# Side-chain substitutions in a helical minibinder against THO complex subunit 6

A site made of β-strands and loops poses a mixed chemical problem: a binder must cover nonpolar and aromatic side chains without leaving the polar groups and exposed backbone between them unpaired. The target here is THO complex subunit 6 from Neoptera, possibly a single domain of it, and the binder is a 65-residue miniprotein. Every structure and binding outcome described is computed rather than measured.

Target sequence: MDYIHSLHINGNDLISGGEDGIVNIWDLRSCKVLNKIEPYKDKKLVRTDAHLGKWIGAVGGNEDYILCGGGPRLSLWHYRFLSNFTVFPIEDTGIHVAEIYNDKILAGGTSKFFYQMTFSAEILSEIPTTAVTTYSAVHQEEPYKVLTLAGSSGKIDVCNFMYKNQQLSLY

Starting binder sequence: SKKLRRLMKELSKKLRKKYGGAQRSIRKQKKNAGGHKEKRKAMQQMKALLQLILPQVVEAIKAAS

Here is the predicted structure of the unmutated complex.
Amino acid sequence: MDYIHSLHINGNDLISGGEDGIVNIWDLRSCKVLNKIEPYKDKKLVRTDAHLGKWIGAVGGNEDYILCGGGPRLSLWHYRFLSNFTVFPIEDTGIHVAEIYNDKILAGGTSKFFYQMTFSAEILSEIPTTAVTTYSAVHQEEPYKVLTLAGSSGKIDVCNFMYKNQQLSLY
Amino acid sequence: SKKLRRLMKELSKKLRKKYGGAQRSIRKQKKNAGGHKEKRKAMQQMKALLQLILPQVVEAIKAAS
């Protein structure tokens, strides 16, 4: 097992993704690996720029799906069958941030955009970021819908998910 | 919202004073990192910083409403 970049607790399971390109599903109670996904072996997920690598930078999940991406394209997988449901056509970014949030997918990274998409890869919003490379997205729903994005620049984007709103400057 | 823009300016000044040093250190660590492990540490630290900042952003939005 190689360096792990991302972890997601999913009920009694743990989903992990790391440098070796393997997405592992662990049983938290037994600490055993139950299953794995290897996106780097799927030609639909391998990018034309081969030096992007096989690393998994972000994982997510819910009761029905597993979300993963990094060097390989962002993809959504059926949890029960471990079969690919969606390949997301966002080619302009290595994936550093990815999350299943309610019925939507949030994703970003090296792109100048932060994406909100449906489970079928329909793009709902493209939020232009001042973060340059987005490292982190933190959000809340109540009492106000707020999404904050931060990365390589000294600025933080403050958004209401569909529209950017304000910037904070920490430099 | 004119009030929200004013409050965000004030919040930026407060957060720069309180967290600006930490944020600069994290960004420098990311820039200078020699391997993936150090890069991922910097990214995790930035997430933790956002988690500290988010409640204060929410308070500013509440105050402007």

In the starting model, the binder's first helix lies along target residues Gln166 to Tyr171 and the Ser152 to Gly154 loop. Its second helix runs from the target's Tyr3, His5 and Glu19, along the strand containing Tyr135 and Val138, to Tyr144. All substitutions are in the binder, and each variant is made from, and compared with, the running best.

(1) Variant S12L gives a predicted loss of affinity. The binder's Ser12, in the first helix, hydrogen-bonds to the backbone of target Ser169. Leucine is larger and has no hydroxyl, so it probably leaves that backbone unpaired, although the variant cannot be placed on the target reliably enough to confirm this. Ser12 is retained.

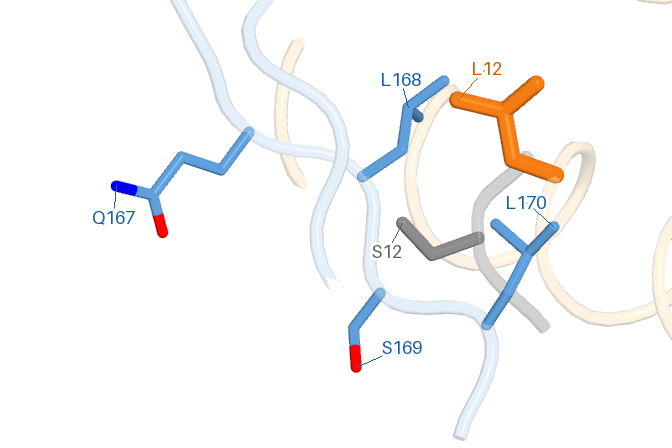
S12L laid onto the earlier design's pose near target Ser169, with the old side chain gray, the new one orange and target residues blue. In every panel, a dashed line is a polar contact in that particular model; the text follows the consensus of the predictions, so the two can differ.

(2) The L11F+L50M variant, set against the running best, is predicted to be a weaker binder. Leu11 in the first helix rests on target Leu168, while Leu50 in the second sits among target Ser136, Val138, Thr148, Leu149, Ala150 and Ile156. Both replacements remain hydrophobic, which suggests that shape matters at one or both sites. With no dependable model of the complex, neither can be singled out, and both leucines stay.

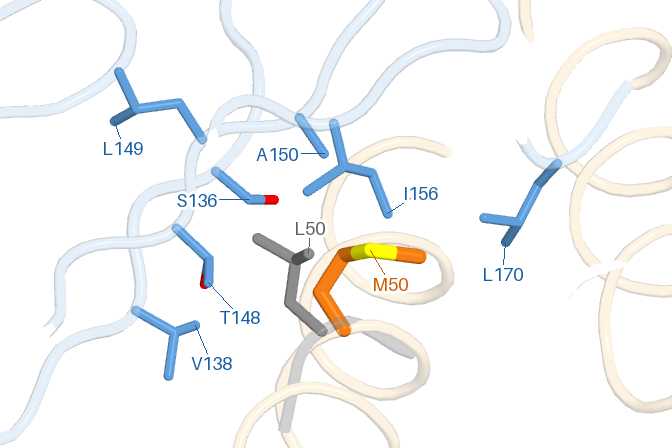
L50M laid onto the earlier design's pose, among target Val138, Thr148, Ala150 and Ile156.

(3) The computed effect of L15S on binding is negative. The binder's Leu15, in the first helix, packs against target Leu170. A small polar serine would plausibly leave that greasy side chain uncovered, though the variant's binding geometry is uncertain. The starting design remains the running best.

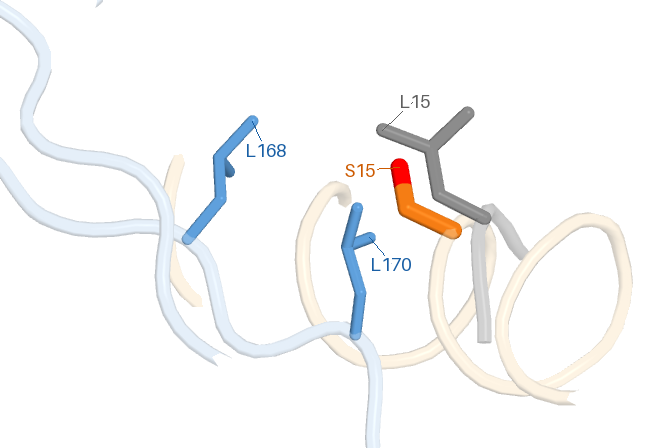
L15S beside target Leu168 and Leu170.

(4) R40Y+I53K likely makes the binder looser than the running best, according to the prediction. Both positions lie in the second helix: Arg40 packs against target Tyr3 and His5, and Ile53 only grazes target Ile156, Leu168 and Leu170. Tyrosine lacks arginine's flexible reach, and lysine brings a charge near nonpolar residues. Either could be responsible, since no trustworthy pose emerges, and neither is kept.

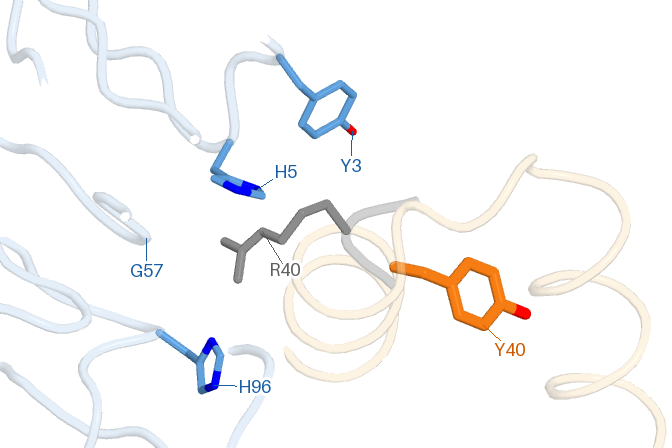
R40Y laid onto the earlier design's pose, near target Tyr3, His5, Gly57 and His96.

(5) Predicted affinity for the M8F+S65N variant goes up. In the first helix, Met8 packs only on target Gln166, whereas Phe8 also reaches Val158 and Leu168. At the binder's C-terminus, Ser65 hydrogen-bonds to target Tyr144, which Asn65 merely brushes. The broader hydrophobic cover of the ring is the more plausible source of the gain, but the two substitutions are not tested apart. Both enter the running best.

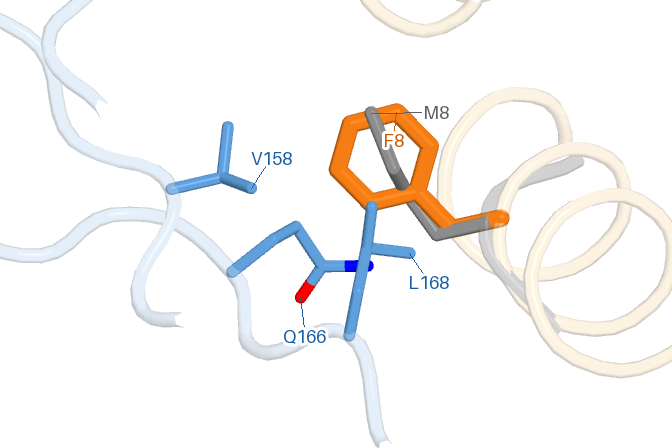
M8F with target Val158, Gln166 and Leu168.

(6) Variant H36R gives roughly unchanged predicted affinity. The binder's His36, in the second helix, packs on target His5 and Glu19 and hydrogen-bonds to the latter. Arginine turns that bond into a salt bridge and adds contact with target Trp55, while nearby binder Arg40 rearranges its hydrogen bonds. The contacts look favorable and do not explain the level result. His36 is retained.

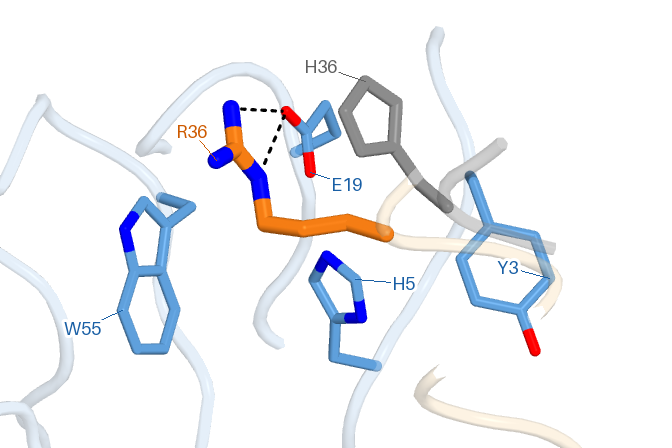
H36R with target Tyr3, His5, Glu19 and Trp55.

(7) The K37V+L50R variant is predicted to bind much more weakly than the running best. In the second helix, Lys37 lies against target Tyr3, and Leu50 fills the largely nonpolar hollow around target Val138, Ala150 and Ile156. Burying a charged arginine there would be costly, making it the likelier cause, but the shorter valine may contribute and the complex cannot be modelled with confidence. Both are discarded.

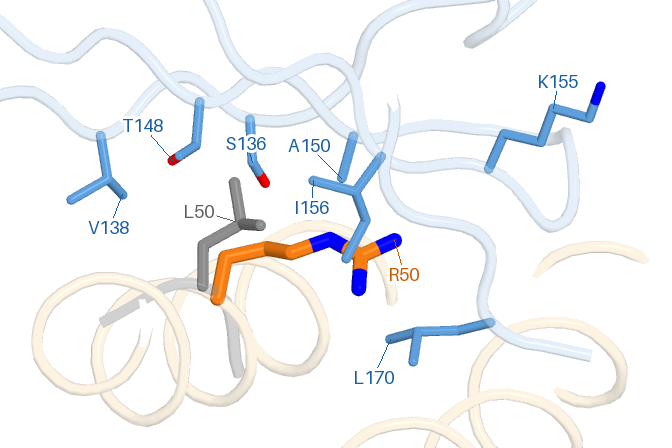
L50R laid onto the earlier design's pose, among target Val138, Thr148, Ala150 and Ile156.

(8) The computed effect of K41F on binding is about neutral. The binder's Lys41, in the second helix, has only glancing contact with target Tyr3, and phenylalanine finds no consistent partner. A hydrophobic ring presumably offers little when it points away from the interface. The running best is unchanged.

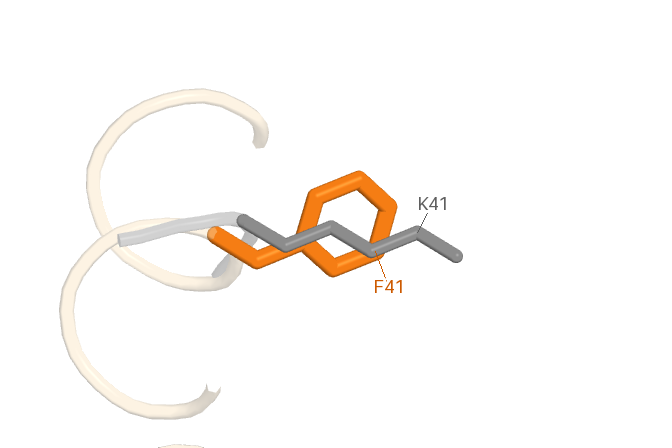
K41F, with no target residue close enough to be drawn.

(9) K30Y is predicted to make the binder much tighter than the running best. Lys30, late in the first helix, packs on target Tyr135. Tyrosine keeps that contact and adds target Thr133, while binder Leu50 loses contact with target Leu149. The gain may reflect the ring's extra surface or the removal of a positive charge, and these modest contact changes do not establish which. Tyr30 is carried forward.

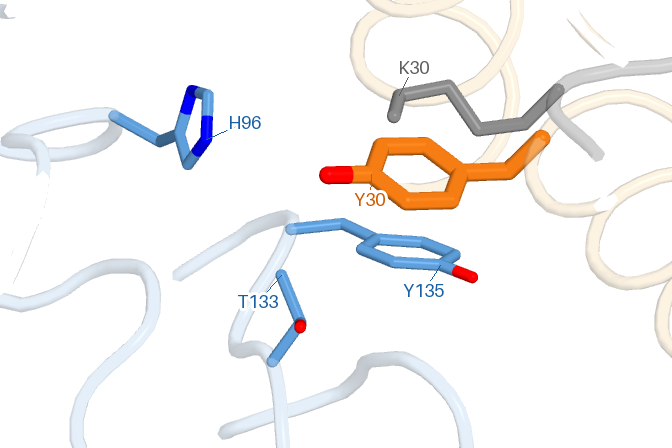
K30Y with target His96, Thr133 and Tyr135.

(10) Predicted affinity for the R40V+L54R variant goes down sharply. The binder's Arg40 packs on target His5 and Gly57 and hydrogen-bonds to the Gly57 backbone; valine keeps only His5. Further along the second helix, Leu54 packs on target His139, Gln140 and Val146, whereas Arg54 contacts Val138 and Gln140, hydrogen-bonding to the latter. That new bond apparently cannot offset the losses, which cannot be apportioned between the two sites. Neither substitution is adopted.

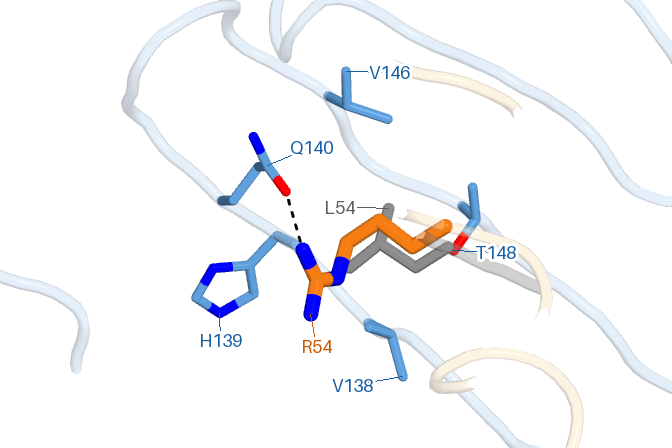
L54R with target Val138, His139, Gln140 and Val146.

(11) Variant H36R, now made alongside Tyr30, gives a predicted gain in affinity. In this background the binder's His36 packs on target His5, Glu19 and Trp55 and hydrogen-bonds to the last two. Arg36 packs on Glu19 and Trp55 and forms a salt bridge with Glu19, a natural pairing for a side chain that is reliably charged. The same bridge brought no benefit in variant 6, so its value seems to depend on the rest of the binder. Arg36 joins the running best.

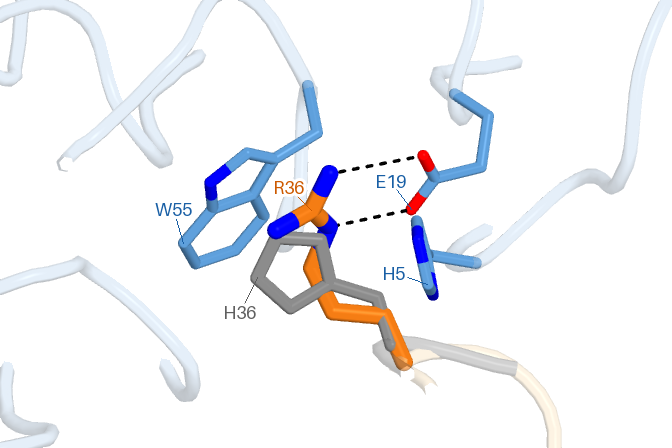
H36R with target His5, Glu19 and Trp55.

(12) The R36Q variant, set against the running best, is a weaker binder in the prediction. Glutamine touches target His5 and Glu19 but loses the salt bridge and the contact with Trp55. Binder Arg40 also loses its hydrogen bond to the backbone of target His96. The result supports a preference, in this background, for a long cation beside Glu19, and Arg36 stays.

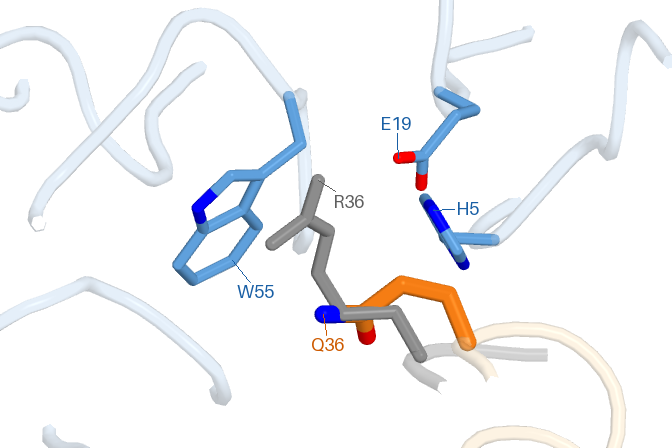
R36Q with target His5, Glu19 and Trp55.

(13) The computed effect of Y30A on binding is roughly neutral. In the running best, Tyr30 now packs only on target Tyr135, and alanine still does so. Binder Gln23 gains a hydrogen bond to the backbone of target Gly154, and binder Arg40 gains one to target His96. The ring therefore seems dispensable here, and the gain in variant 9 may owe more to removing lysine. Tyr30 is kept, as alanine offers no advantage.

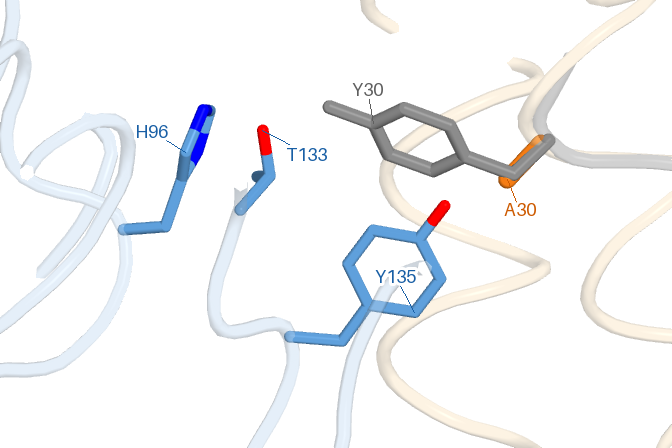
Y30A with target His96, Thr133 and Tyr135.

(14) R24N+Y30R is expected to make the binder much looser than the running best. Arg24, in the first helix, just skims target Leu170, and asparagine makes no lasting contact. Arg30 still packs on target Tyr135. Elsewhere, binder Arg27 gains backbone hydrogen bonds to target Ser152 and Ser153, but binder Leu4, Leu15 and Arg16 lose contacts with target Gln166, Leu168 and Ser169, respectively. An unfavorable positive charge at position 30 would fit the lysine result, although R24N may share the responsibility. Both are rejected.

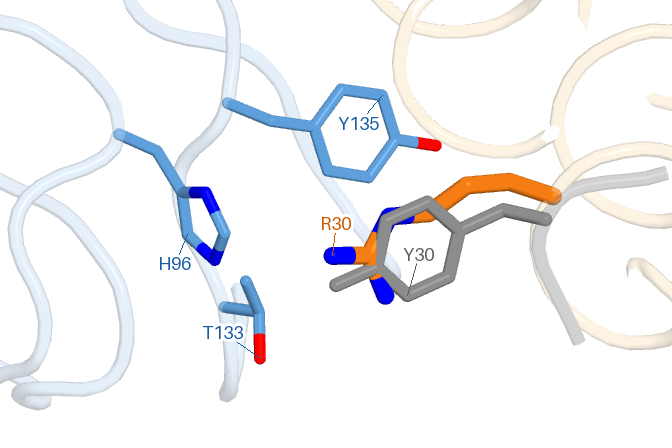
Y30R with target His96, Thr133 and Tyr135.

(15) Predicted affinity for the R27K variant falls steeply. The binder's Arg27, in the first helix, lies across target Ser152, Ser153 and Gly154, whereas lysine packs only on Ser153. Binder Ser12 also loses its packing on target Ser169, while binder Gln23 gains a bond to the Gly154 backbone. Because the charge is conserved, the broad, flat guanidinium group is probably what suits this loop. Arg27 remains.

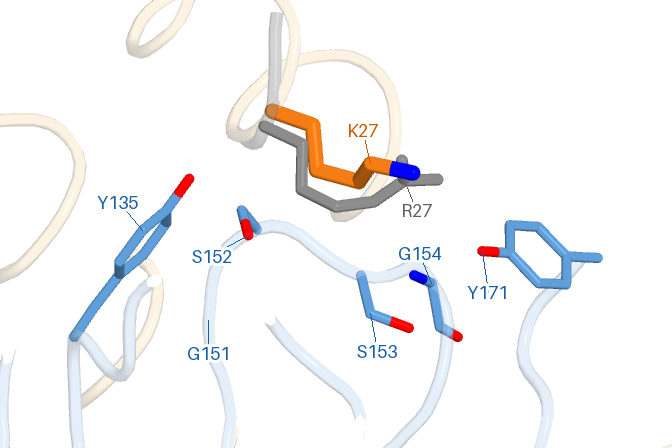
R27K beside the target loop containing Ser152, Ser153 and Gly154.

(16) Variant L54E gives a large predicted loss of affinity. The binder's Leu54 covers target His139, Gln140 and Val146. Glutamate packs on Val138 and His139 and hydrogen-bonds to the Gln140 backbone, but loses Val146, as arginine does in variant 10. This single substitution suggests that a hydrogen bond does not repay the cost of placing a charge on this patch. Leu54 is retained.

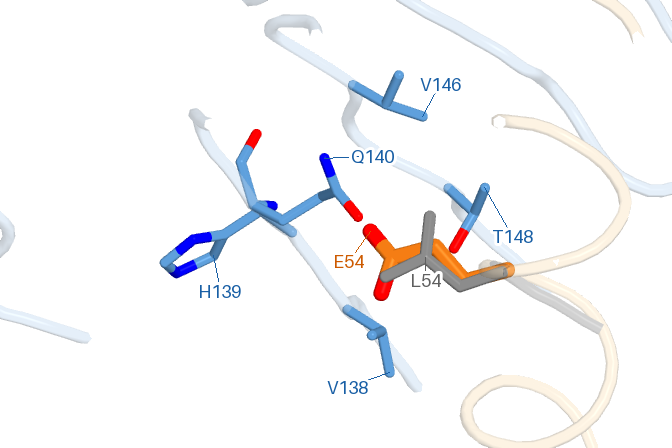
L54E with target Val138, His139, Gln140 and Val146.

(17) The K37R+I61Q variant is modelled as a weaker binder than the running best. Arg37 packs on target Tyr3, as Lys37 does. Near the end of the second helix, Ile61 packs on target Tyr144, whereas glutamine only brushes Tyr144 and Val146. New contacts from binder Val58 to Val146 and binder Asn65 to Tyr144 do not compensate. Lost nonpolar packing at position 61 is the likelier explanation, though it is not isolated, and neither substitution is kept.

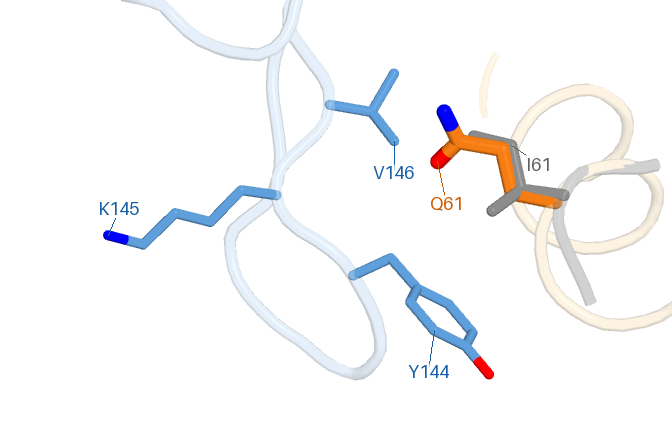
I61Q with target Tyr144, Lys145 and Val146.

(18) The computed effect of L54I+K62E on binding is about neutral. Ile54 keeps leucine's contacts with target His139, Gln140 and Val146 and adds Val138 and Thr148. Glu62, at the end of the second helix, packs on target Tyr144 as lysine does, despite the reversed charge. Both appear tolerated, unless their effects cancel, and the running best stands.

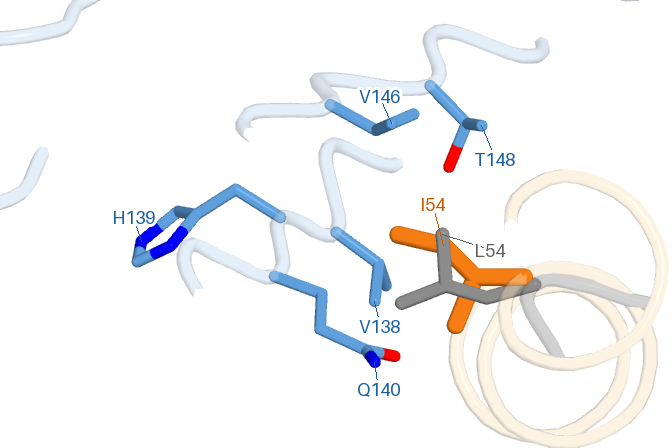
L54I with target Val138, His139, Gln140, Val146 and Thr148.

The best design overall is variant 11, which carries M8F+K30Y+H36R+S65N. It is predicted to bind far better than the starting design, with a confidently modelled interface.

Final binder sequence: SKKLRRLFKELSKKLRKKYGGAQRSIRKQYKNAGGRKEKRKAMQQMKALLQLILPQVVEAIKAAN

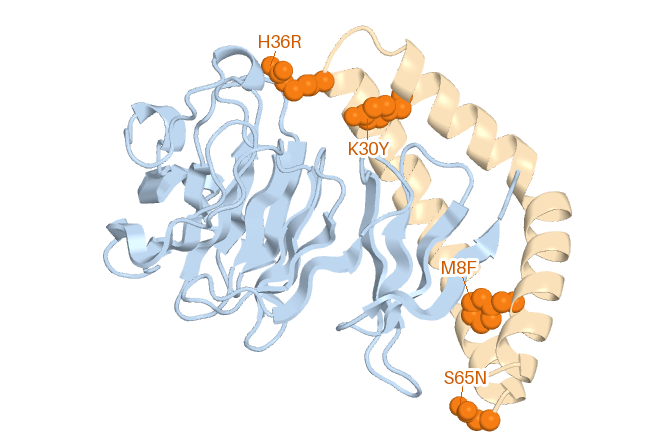
The whole final complex, with the target pale blue, the binder pale orange and side chains that differ from the start shown as orange spheres.

The predictions favor a binder that covers this target's nonpolar patches with well-fitted hydrophobic side chains. In the first helix, these are Phe8, Leu11 and Leu15, against target Val158, Leu168 and Leu170. In the second, they are Leu50 in the hollow by target Ala150 and Ile156, leucine or isoleucine at position 54 over target Val146, and Ile61 against target Tyr144. The evidence is most direct for positions 15 and 54, as the others change only in pairs.

Around this core, the predictions favor specific polar partners: Ser12 for the backbone of target Ser169, Arg27 across the Ser152 to Gly154 loop, Arg36 beside target Glu19 and Trp55, and probably Arg40 near target Gly57 and His96. Binder position 30, against target Tyr135, does best with an uncharged residue, large or small, while positions 41 and 62 appear permissive. The changes to avoid are charged or polar groups on the hydrophobic patches, leucine in place of Ser12, lysine in place of Arg27, glutamine in place of Arg36 and, probably, a positive charge at position 30.